Minibinder variants against ribonuclease HI

An exposed β-strand poses a double chemical problem: its backbone offers hydrogen bonds to a partner strand, while the mixed polar and hydrophobic side chains around it must be accommodated as well. Here the strand belongs to ribonuclease HI from Enterobacterales, and the partner is a 71-residue minibinder. All structures are predicted, and every effect comes from comparing computed interfaces, with nothing measured.

Target sequence: MNRVTVYATGSCSTQTREGRSRVLIEQDGLKTVAQFTYQNTTAKRCVIQGLIDGVSQLQDACHVTLVTSTPLALEKARHGEGPNRDLIEALLGLLARKGCKHEFNFWEGRGQELNQLFSRFQR

Starting binder: QPLPDHPTEATVILEYPDGSLGTVSFPAEPGVDGAKFFKLVQEERKQPPSEAGLRRLKRSIEELQREARKQ

A model of the two together, with the target as the first chain:
Amino acid sequence: MNRVTVYATGSCSTQTREGRSRVLIEQDGLKTVAQFTYQNTTAKRCVIQGLIDGVSQLQDACHVTLVTSTPLALEKARHGEGPNRDLIEALLGLLARKGCKHEFNFWEGRGQELNQLFSRFQR
Amino acid sequence: QPLPDHPTEATVILEYPDGSLGTVSFPAEPGVDGAKFFKLVQEERKQPPSEAGLRRLKRSIEELQREARKQ
């Protein structure tokens, strides 16, 4: 089973509500970055949507490690709660439909370290 | 549940064998076949950097988007 790591960050202007996600997909030592722009959203939703959009790029039947610095409130979403349950359900459904095994790795408090991964791909 | 969370624009940054970066931006479309998208990007990354190669990649992505719209 191929092993893939997906790193995601997100941001959103509270003034314009324009959001952005950055996703780094690492497989077999190769790195690809994708960036996505969103409207009328939040930073946390951009992170989750970035994970969705990143996983969408994967081959089926991967073992996927999902890395963020933002906790996703997975337990609340499993109980049908939380403002982002729709996106969390979509992410988990996508992983299941692709036949992927997955694990989350939350880099809590390590946002700068996570952002550093993207520094050479800035544009 | 806000459906407008779908991306409105995507930018792909790929690293060529010589370490240089190529960039392609396009309007994002829901339903694009991710496996085909990934394959296109990986195939272009294996080539020497070229403006013509990036234009070909963009055109191929647009074709995938047209396929997605038919569904």
């Amino acid at each position: 089973m191929n092993r893939v790591t997906v790193y995601a960050t997100g941001s959103c202007s509270t003034q314009t509500r324009e959001g952005r996600s950055r996703v780094l997909i690492e497989q077999d030592g190769l790195k690809t970055v994708a960036q996505f722009t969103y409207q009328n959203t939040t930073a946390k939703r951009c992170v989750i949507q970035g994970l969705i959009d990143g996983v969408s790029q994967l081959q089926d039947a991967c073992h996927v490690t999902l890395v963020t610095s933002t906790p996703l409130a997975l337990e609340k979403a499993r109980h049908g709660e939380g403002p982002n349950r729709d996106l969390i359900e979509a992410l988990l459904g996508l992983l299941a439909r692709k036949g992927c095994k997955h694990e989350f790795n939350f880099w809590e408090g390590r946002g700068q370290e996570l952002n550093q991964l993207f520094s050479r791909f800035q544009r | 549940q806000p459906l407008p969370d779908h991306p409105t624009e995507a930018t792909v940054i790929l690293e060529y064998p010589d370490g240089s970066l190529g960039t392609v931006s396009f309007p994002a479309e829901p339903g694009v076949d991710g496996a085909k998208f990934f394959k296109l990007v990986q195939e272009e990354r294996k080539q020497p950097p070229s403006e013509a190669g990036l234009r070909r990649l963009k055109r191929s992505i647009e074709e995938l988007q047209r396929e997605a719209r038919k569904q």

At the start, the binder's first strand pairs with target Val33, Gln35 and Thr37, and its first helix lies against target Leu30, Thr32 and Gln57. Each trial mutates the parent, meaning the best design so far, and is compared with it.

Trial 1, p.Gly34Phe in the first helix, leaves predicted affinity about the same. The ring only grazes target Ser56 and Gln57, as glycine does. Binder Phe38 gains contact with target Thr32 while binder Phe37 leaves Gln57, perhaps an even trade. The parent stays.

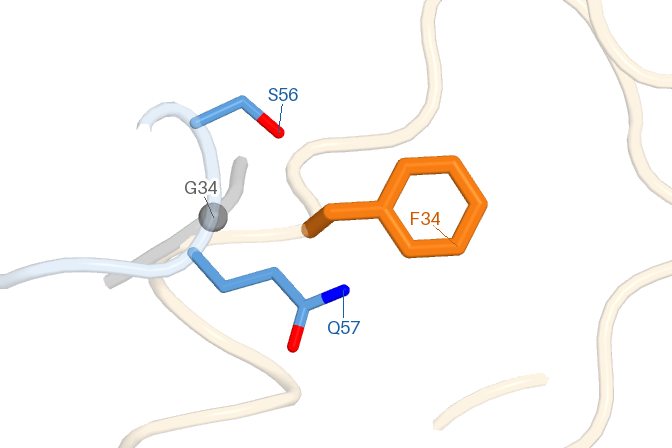
The p.Gly34Phe site, with the old residue in gray, the new one in orange, and target Ser56 and Gln57 in blue. Each close-up shows one of several predicted models, with close polar atoms joined by dashes; a bond that most other predictions lack is treated as absent in the text.

Trial 2, p.Gly34Pro, scores level with the parent and is not kept. Proline rests against target Ser56, and hydrogen bonds to target Lys31 and Gln59 appear elsewhere, without evident benefit.

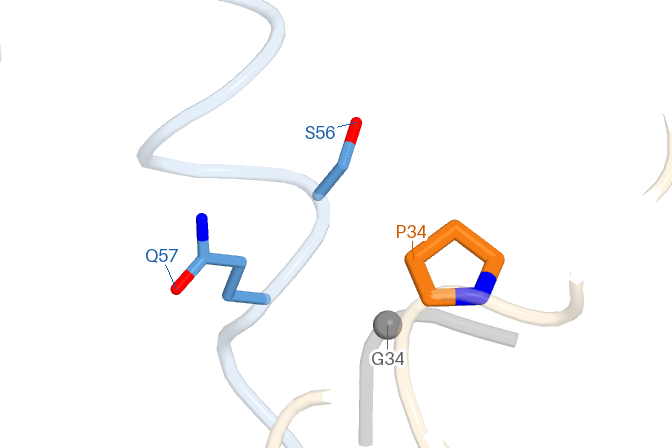
Mutation p.Gly34Pro beside target Ser56 and Gln57.

In trial 3, p.Ile13Thr in the first strand, computed binding holds steady and isoleucine stays. Threonine gives up side-chain packing on target Val33 but retains the backbone hydrogen bond to it and the contact with target Phe121, which may be enough here.

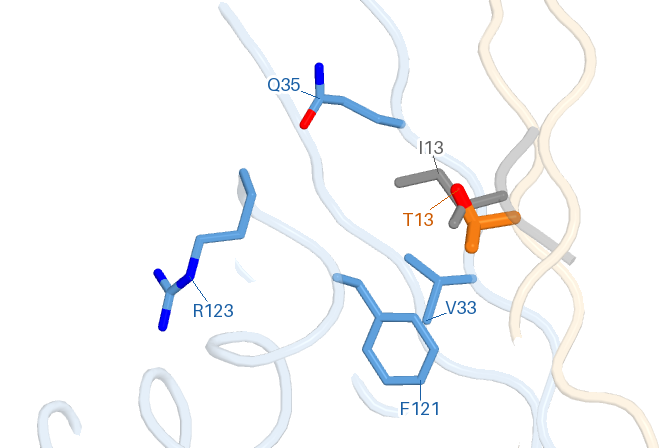
Mutation p.Ile13Thr with target Val33, Gln35, Phe121 and Arg123.

Trial 4 makes p.Arg45Gln in the binder's first helix, and predicted affinity rises sharply. Both residues lie against target Leu30 and hydrogen-bond to Thr32 and the Lys31 backbone. The gains are elsewhere: binder Glu15 pairs with the target Lys31 backbone, binder Phe38 reaches target Ile25, and binder Gln42 bonds to target Gln27. A shorter, neutral side chain may let helix and strand settle closer. This variant becomes the parent.

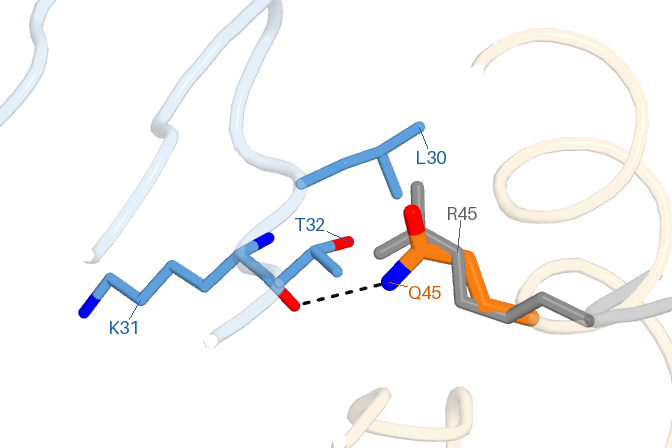
Mutation p.Arg45Gln with target Leu30, Lys31 and Thr32.

Trial 5 combines p.Thr8Asn and p.Glu9Arg at the start of the first strand, and computed binding goes up. Both positions keep their backbone pairing with target Thr37, although Asn8 lacks threonine's side-chain bonds to it, and binder Asp5 now touches target Tyr38. These contacts do not clearly explain the gain, and neither mutation can be credited alone. Both are carried forward.

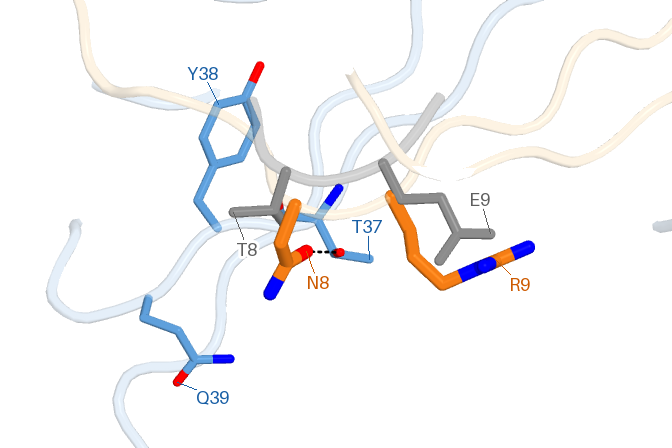
Mutations p.Thr8Asn and p.Glu9Arg with target Thr37, Tyr38 and Gln39.

Trial 6, p.Phe38Glu in the first helix, is expected to hurt and is dropped. Phenylalanine covers target Ile25, Thr32 and Gln57, whereas glutamate shifts to Leu58 and Gln59, bonding to the latter's backbone. A carboxylate is probably a poor match for the partly nonpolar patch under the ring.

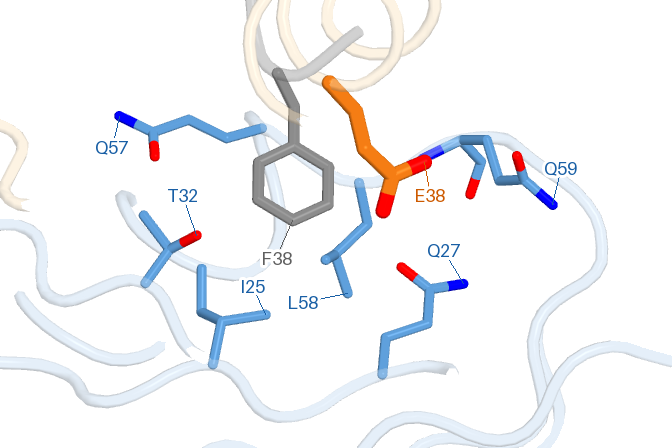
Mutation p.Phe38Glu with target Ile25, Thr32, Gln57, Leu58 and Gln59.

With p.Asp5Pro in the binder's N-terminal loop, trial 7 scores below the parent. Aspartate touches target Tyr38, hydrogen-bonds to Thr41 and forms a salt bridge with the target's Arg45. Proline only leans on target Gln49, which apparently does not repay the lost polar contacts.

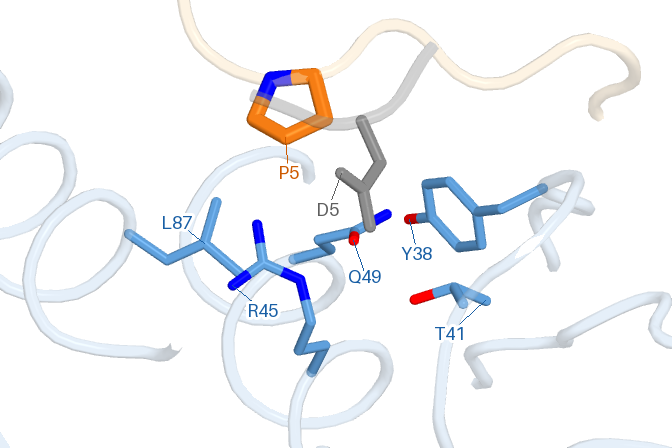
Mutation p.Asp5Pro with target Tyr38, Thr41, Arg45 and Gln49.

Trial 8 pairs p.Pro2Gly in that loop with p.Leu14Val in the first strand, and predicted affinity falls steeply. Position 2 has no lasting target contact either way, and valine loses leucine's faint touch on target Lys31 and Thr32. The binder also loses its Glu15 backbone pairing and the bond from Gln42 to target Gln27. A looser loop or altered strand packing could be responsible, but the trial cannot separate them.

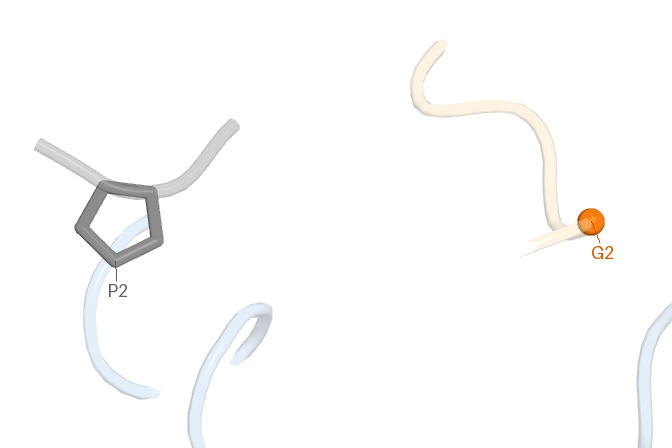
Mutation p.Pro2Gly, with the old binder laid onto the new pose and no target residue near enough to draw.

In trial 9, p.Gln45Tyr, computed binding goes down by a wide margin. Tyrosine still meets target Leu30, but glutamine's hydrogen bond to the target Lys31 backbone disappears, as does the pairing of binder Glu15 with that residue. The pairing is also absent in the starting design with arginine, suggesting that both larger side chains hinder close approach.

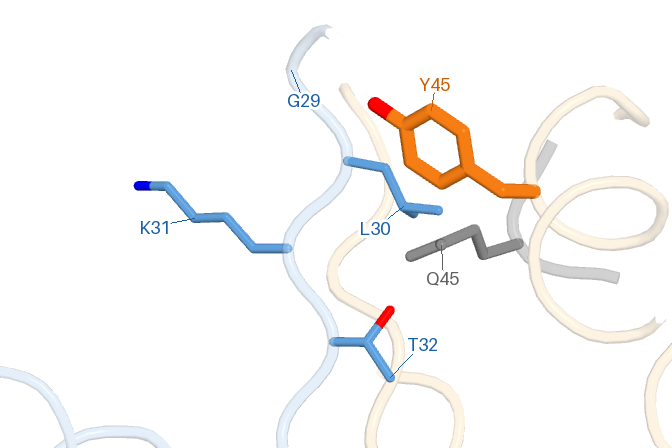
Mutation p.Gln45Tyr with target Gly29, Leu30, Lys31 and Thr32.

Trial 10 shortens a first-strand side chain with p.Glu15Asp, and predicted affinity falls. Aspartate preserves the contacts with target Lys31 and the salt bridge to Arg120, and even adds Phe121. However, binder Val41 and Gln42 lose contacts with target Thr32 and Gln27, so holding the bridge with a shorter arm may displace the helix.

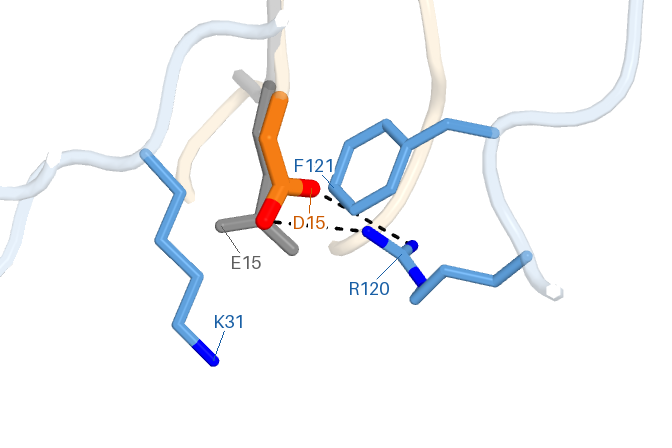
Mutation p.Glu15Asp with target Lys31, Arg120 and Phe121.

Trial 11, p.Val12Phe in the middle of the first strand, scores far above the parent and replaces it. Valine hardly reaches target Val33 and Ala34, while phenylalanine sits against Ala34 and Gln57, plausibly filling space between the target's strand and helix. Binder Leu3, Pro7 and Gln42 gain contacts with target Arg45, Asp53 and Leu30, respectively. The gain comes despite the loss of the binder's Asp5 salt bridge and of packing by its Phe37 and Val41.

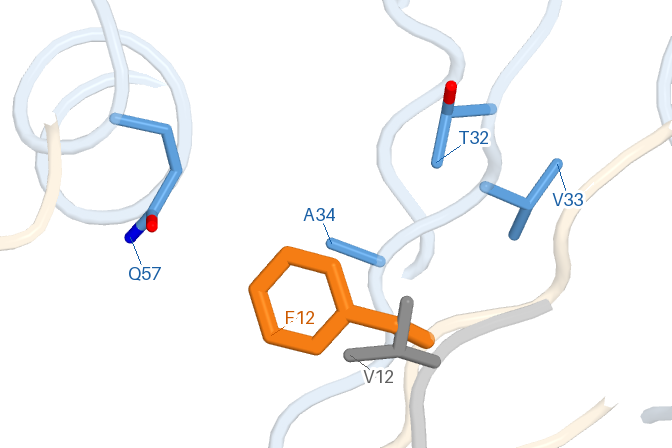
Mutation p.Val12Phe with target Thr32, Val33, Ala34 and Gln57.

Trial 12, p.Leu3Phe in the N-terminal loop, is expected to make little difference and is not adopted. Leucine touches target Arg45 and phenylalanine finds no stable partner, so that contact seems dispensable.

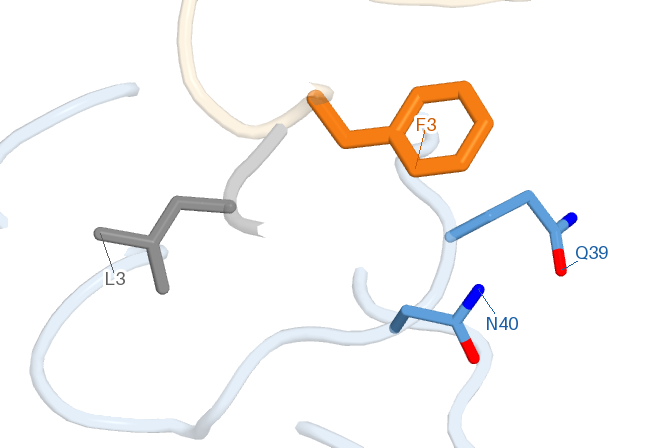
Mutation p.Leu3Phe with target Gln39 and Asn40, the old binder laid onto the new pose.

Trial 13 joins p.Asn8His with p.Leu21Gln in the second strand, and computed binding is essentially unchanged. Histidine keeps only the backbone pairing with target Thr37. Glutamine still touches target Phe121 but exchanges leucine's packing on Arg120 for hydrogen bonds to the backbone of target Arg120 and Gln122. The mutations may be neutral or may cancel, and neither is kept.

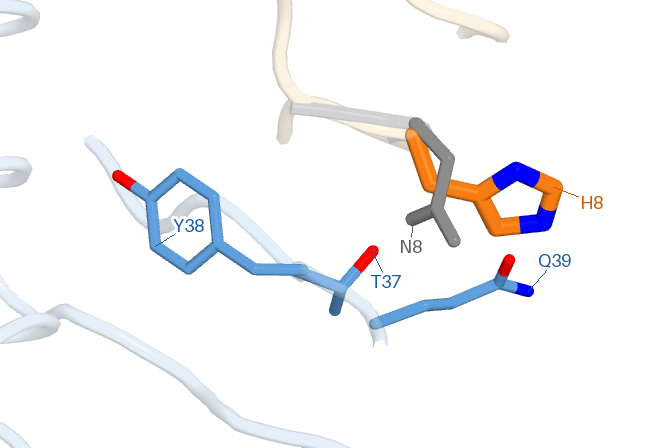
Mutation p.Asn8His with target Thr37, Tyr38 and Gln39.

In trial 14, p.Leu3Lys, predicted affinity barely moves and the parent stands. Lysine, like phenylalanine, gives up the contact with target Arg45, again suggesting a tolerant position.

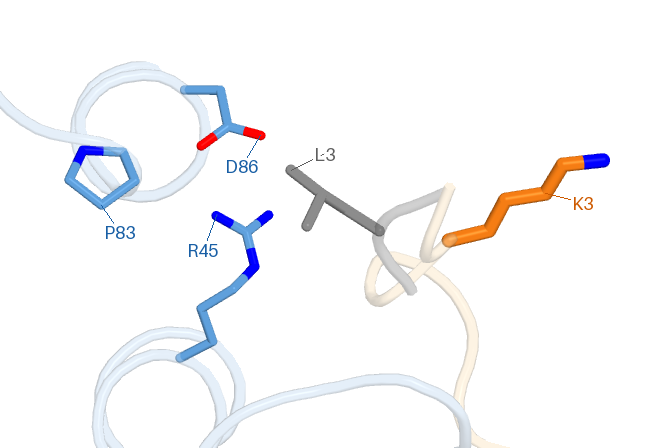
Mutation p.Leu3Lys with target Arg45, Pro83 and Asp86.

Trial 15, p.Pro2Thr, scores on a par with the parent and is set aside. Proline merely brushes target Asn40 and threonine makes no persistent contact, so this end of the loop probably contributes little directly.

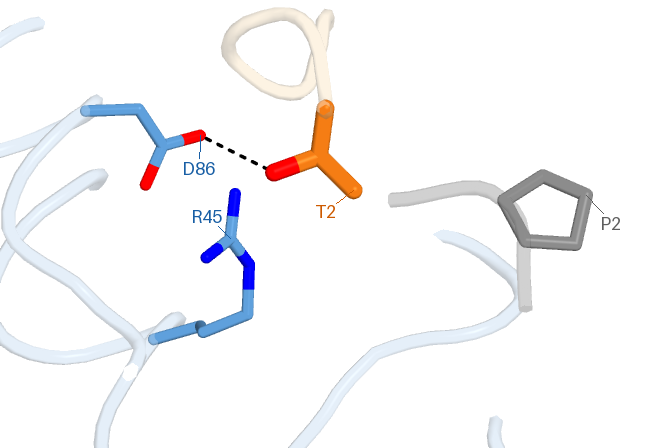
Mutation p.Pro2Thr with target Arg45 and Asp86, the old binder laid onto the new pose.

Trial 16, p.Gln42Ser in the first helix, is expected to hurt greatly. Glutamine hydrogen-bonds to target Gln27 and lies against Leu30. Serine does neither, presumably because it is too short to span the gap.

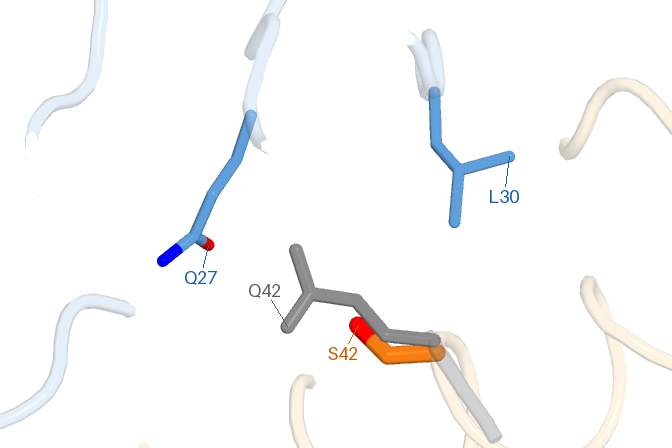
Mutation p.Gln42Ser with target Gln27 and Leu30.

With p.Phe12Ile in trial 17, predicted affinity falls sharply. Isoleucine holds on to target Ala34 but misses Gln57, and the return of the binder's Asp5 salt bridge and Phe37 packing does not compensate. Like valine, it is hydrophobic and β-branched, so the ring's reach and shape seem to matter more than hydrophobicity alone.

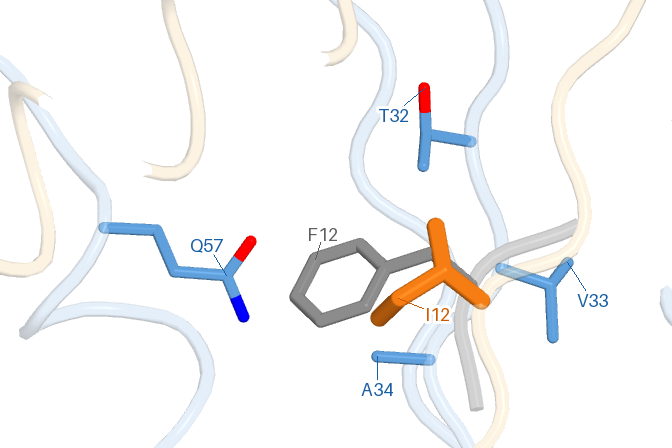
Mutation p.Phe12Ile with target Thr32, Val33, Ala34 and Gln57.

Trial 18 combines p.Asn8His and p.Phe12Val, and scores far below the parent. Histidine adds contacts with target Tyr38 and Gln39, while valine loses target Gln57 and only skims the target strand. Position 12 is the likelier cause, since trial 11 tests the opposite exchange alone.

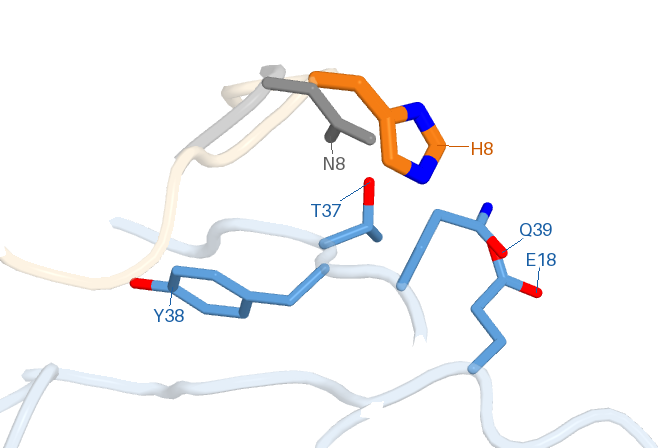
Mutation p.Asn8His with target Glu18, Thr37, Tyr38 and Gln39.

In trial 19, p.Phe38Val, computed binding goes down steeply. Valine retains target Gln57 but loses Ile25 and Thr32, although binder Val41 picks up the latter. Together with the glutamate variant, this suggests that the patch needs a side chain both large and nonpolar.

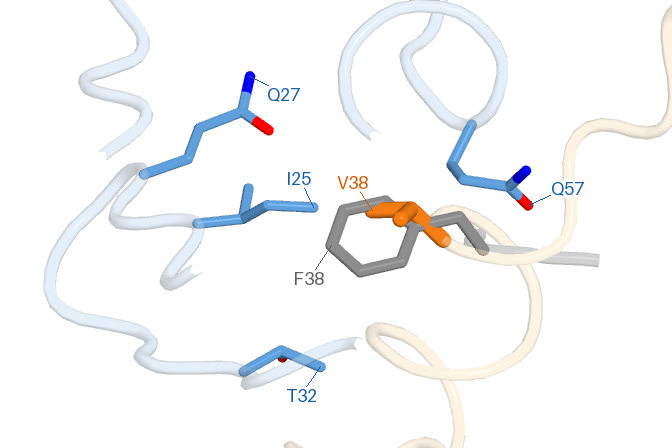
Mutation p.Phe38Val with target Ile25, Gln27, Thr32 and Gln57.

The best design is that of trial 11, carrying p.Thr8Asn, p.Glu9Arg, p.Val12Phe and p.Arg45Gln. It scores far above the start, and its interface is predicted with confidence.

Final binder: QPLPDHPNRATFILEYPDGSLGTVSFPAEPGVDGAKFFKLVQEEQKQPPSEAGLRRLKRSIEELQREARKQ

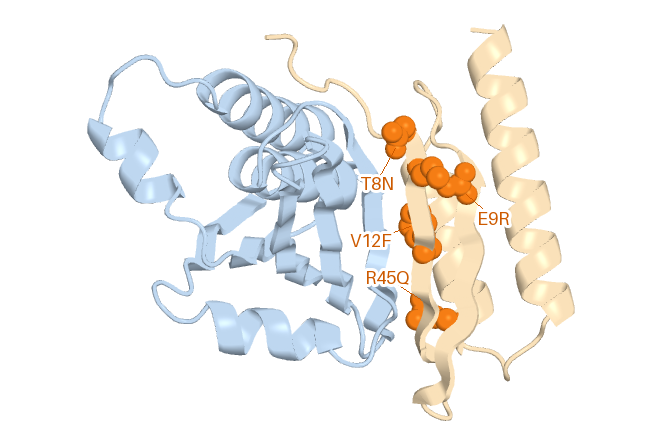
The final complex, with the target in pale blue, the binder in pale orange and side chains that differ from the start as orange spheres.

The predictions favor a binder strand that pairs along target Lys31 to Thr37, with large aromatic side chains at binder position 12, against target Ala34 and Gln57, and position 38, against target Ile25, Thr32 and Gln57. They also favor polar side chains of matched length: binder Gln42 for target Gln27, binder Gln45 for the target Lys31 backbone, and binder Glu15 for target Arg120. Binder positions 3, 13 and 34 tolerate the substitutions tried. The changes to avoid in the binder, by these predictions, are smaller aliphatic residues at 12 or 38, an acid at 38, shorter side chains at 15 or 42, arginine or tyrosine at 45, proline at 5, and glycine at 2 combined with valine at 14.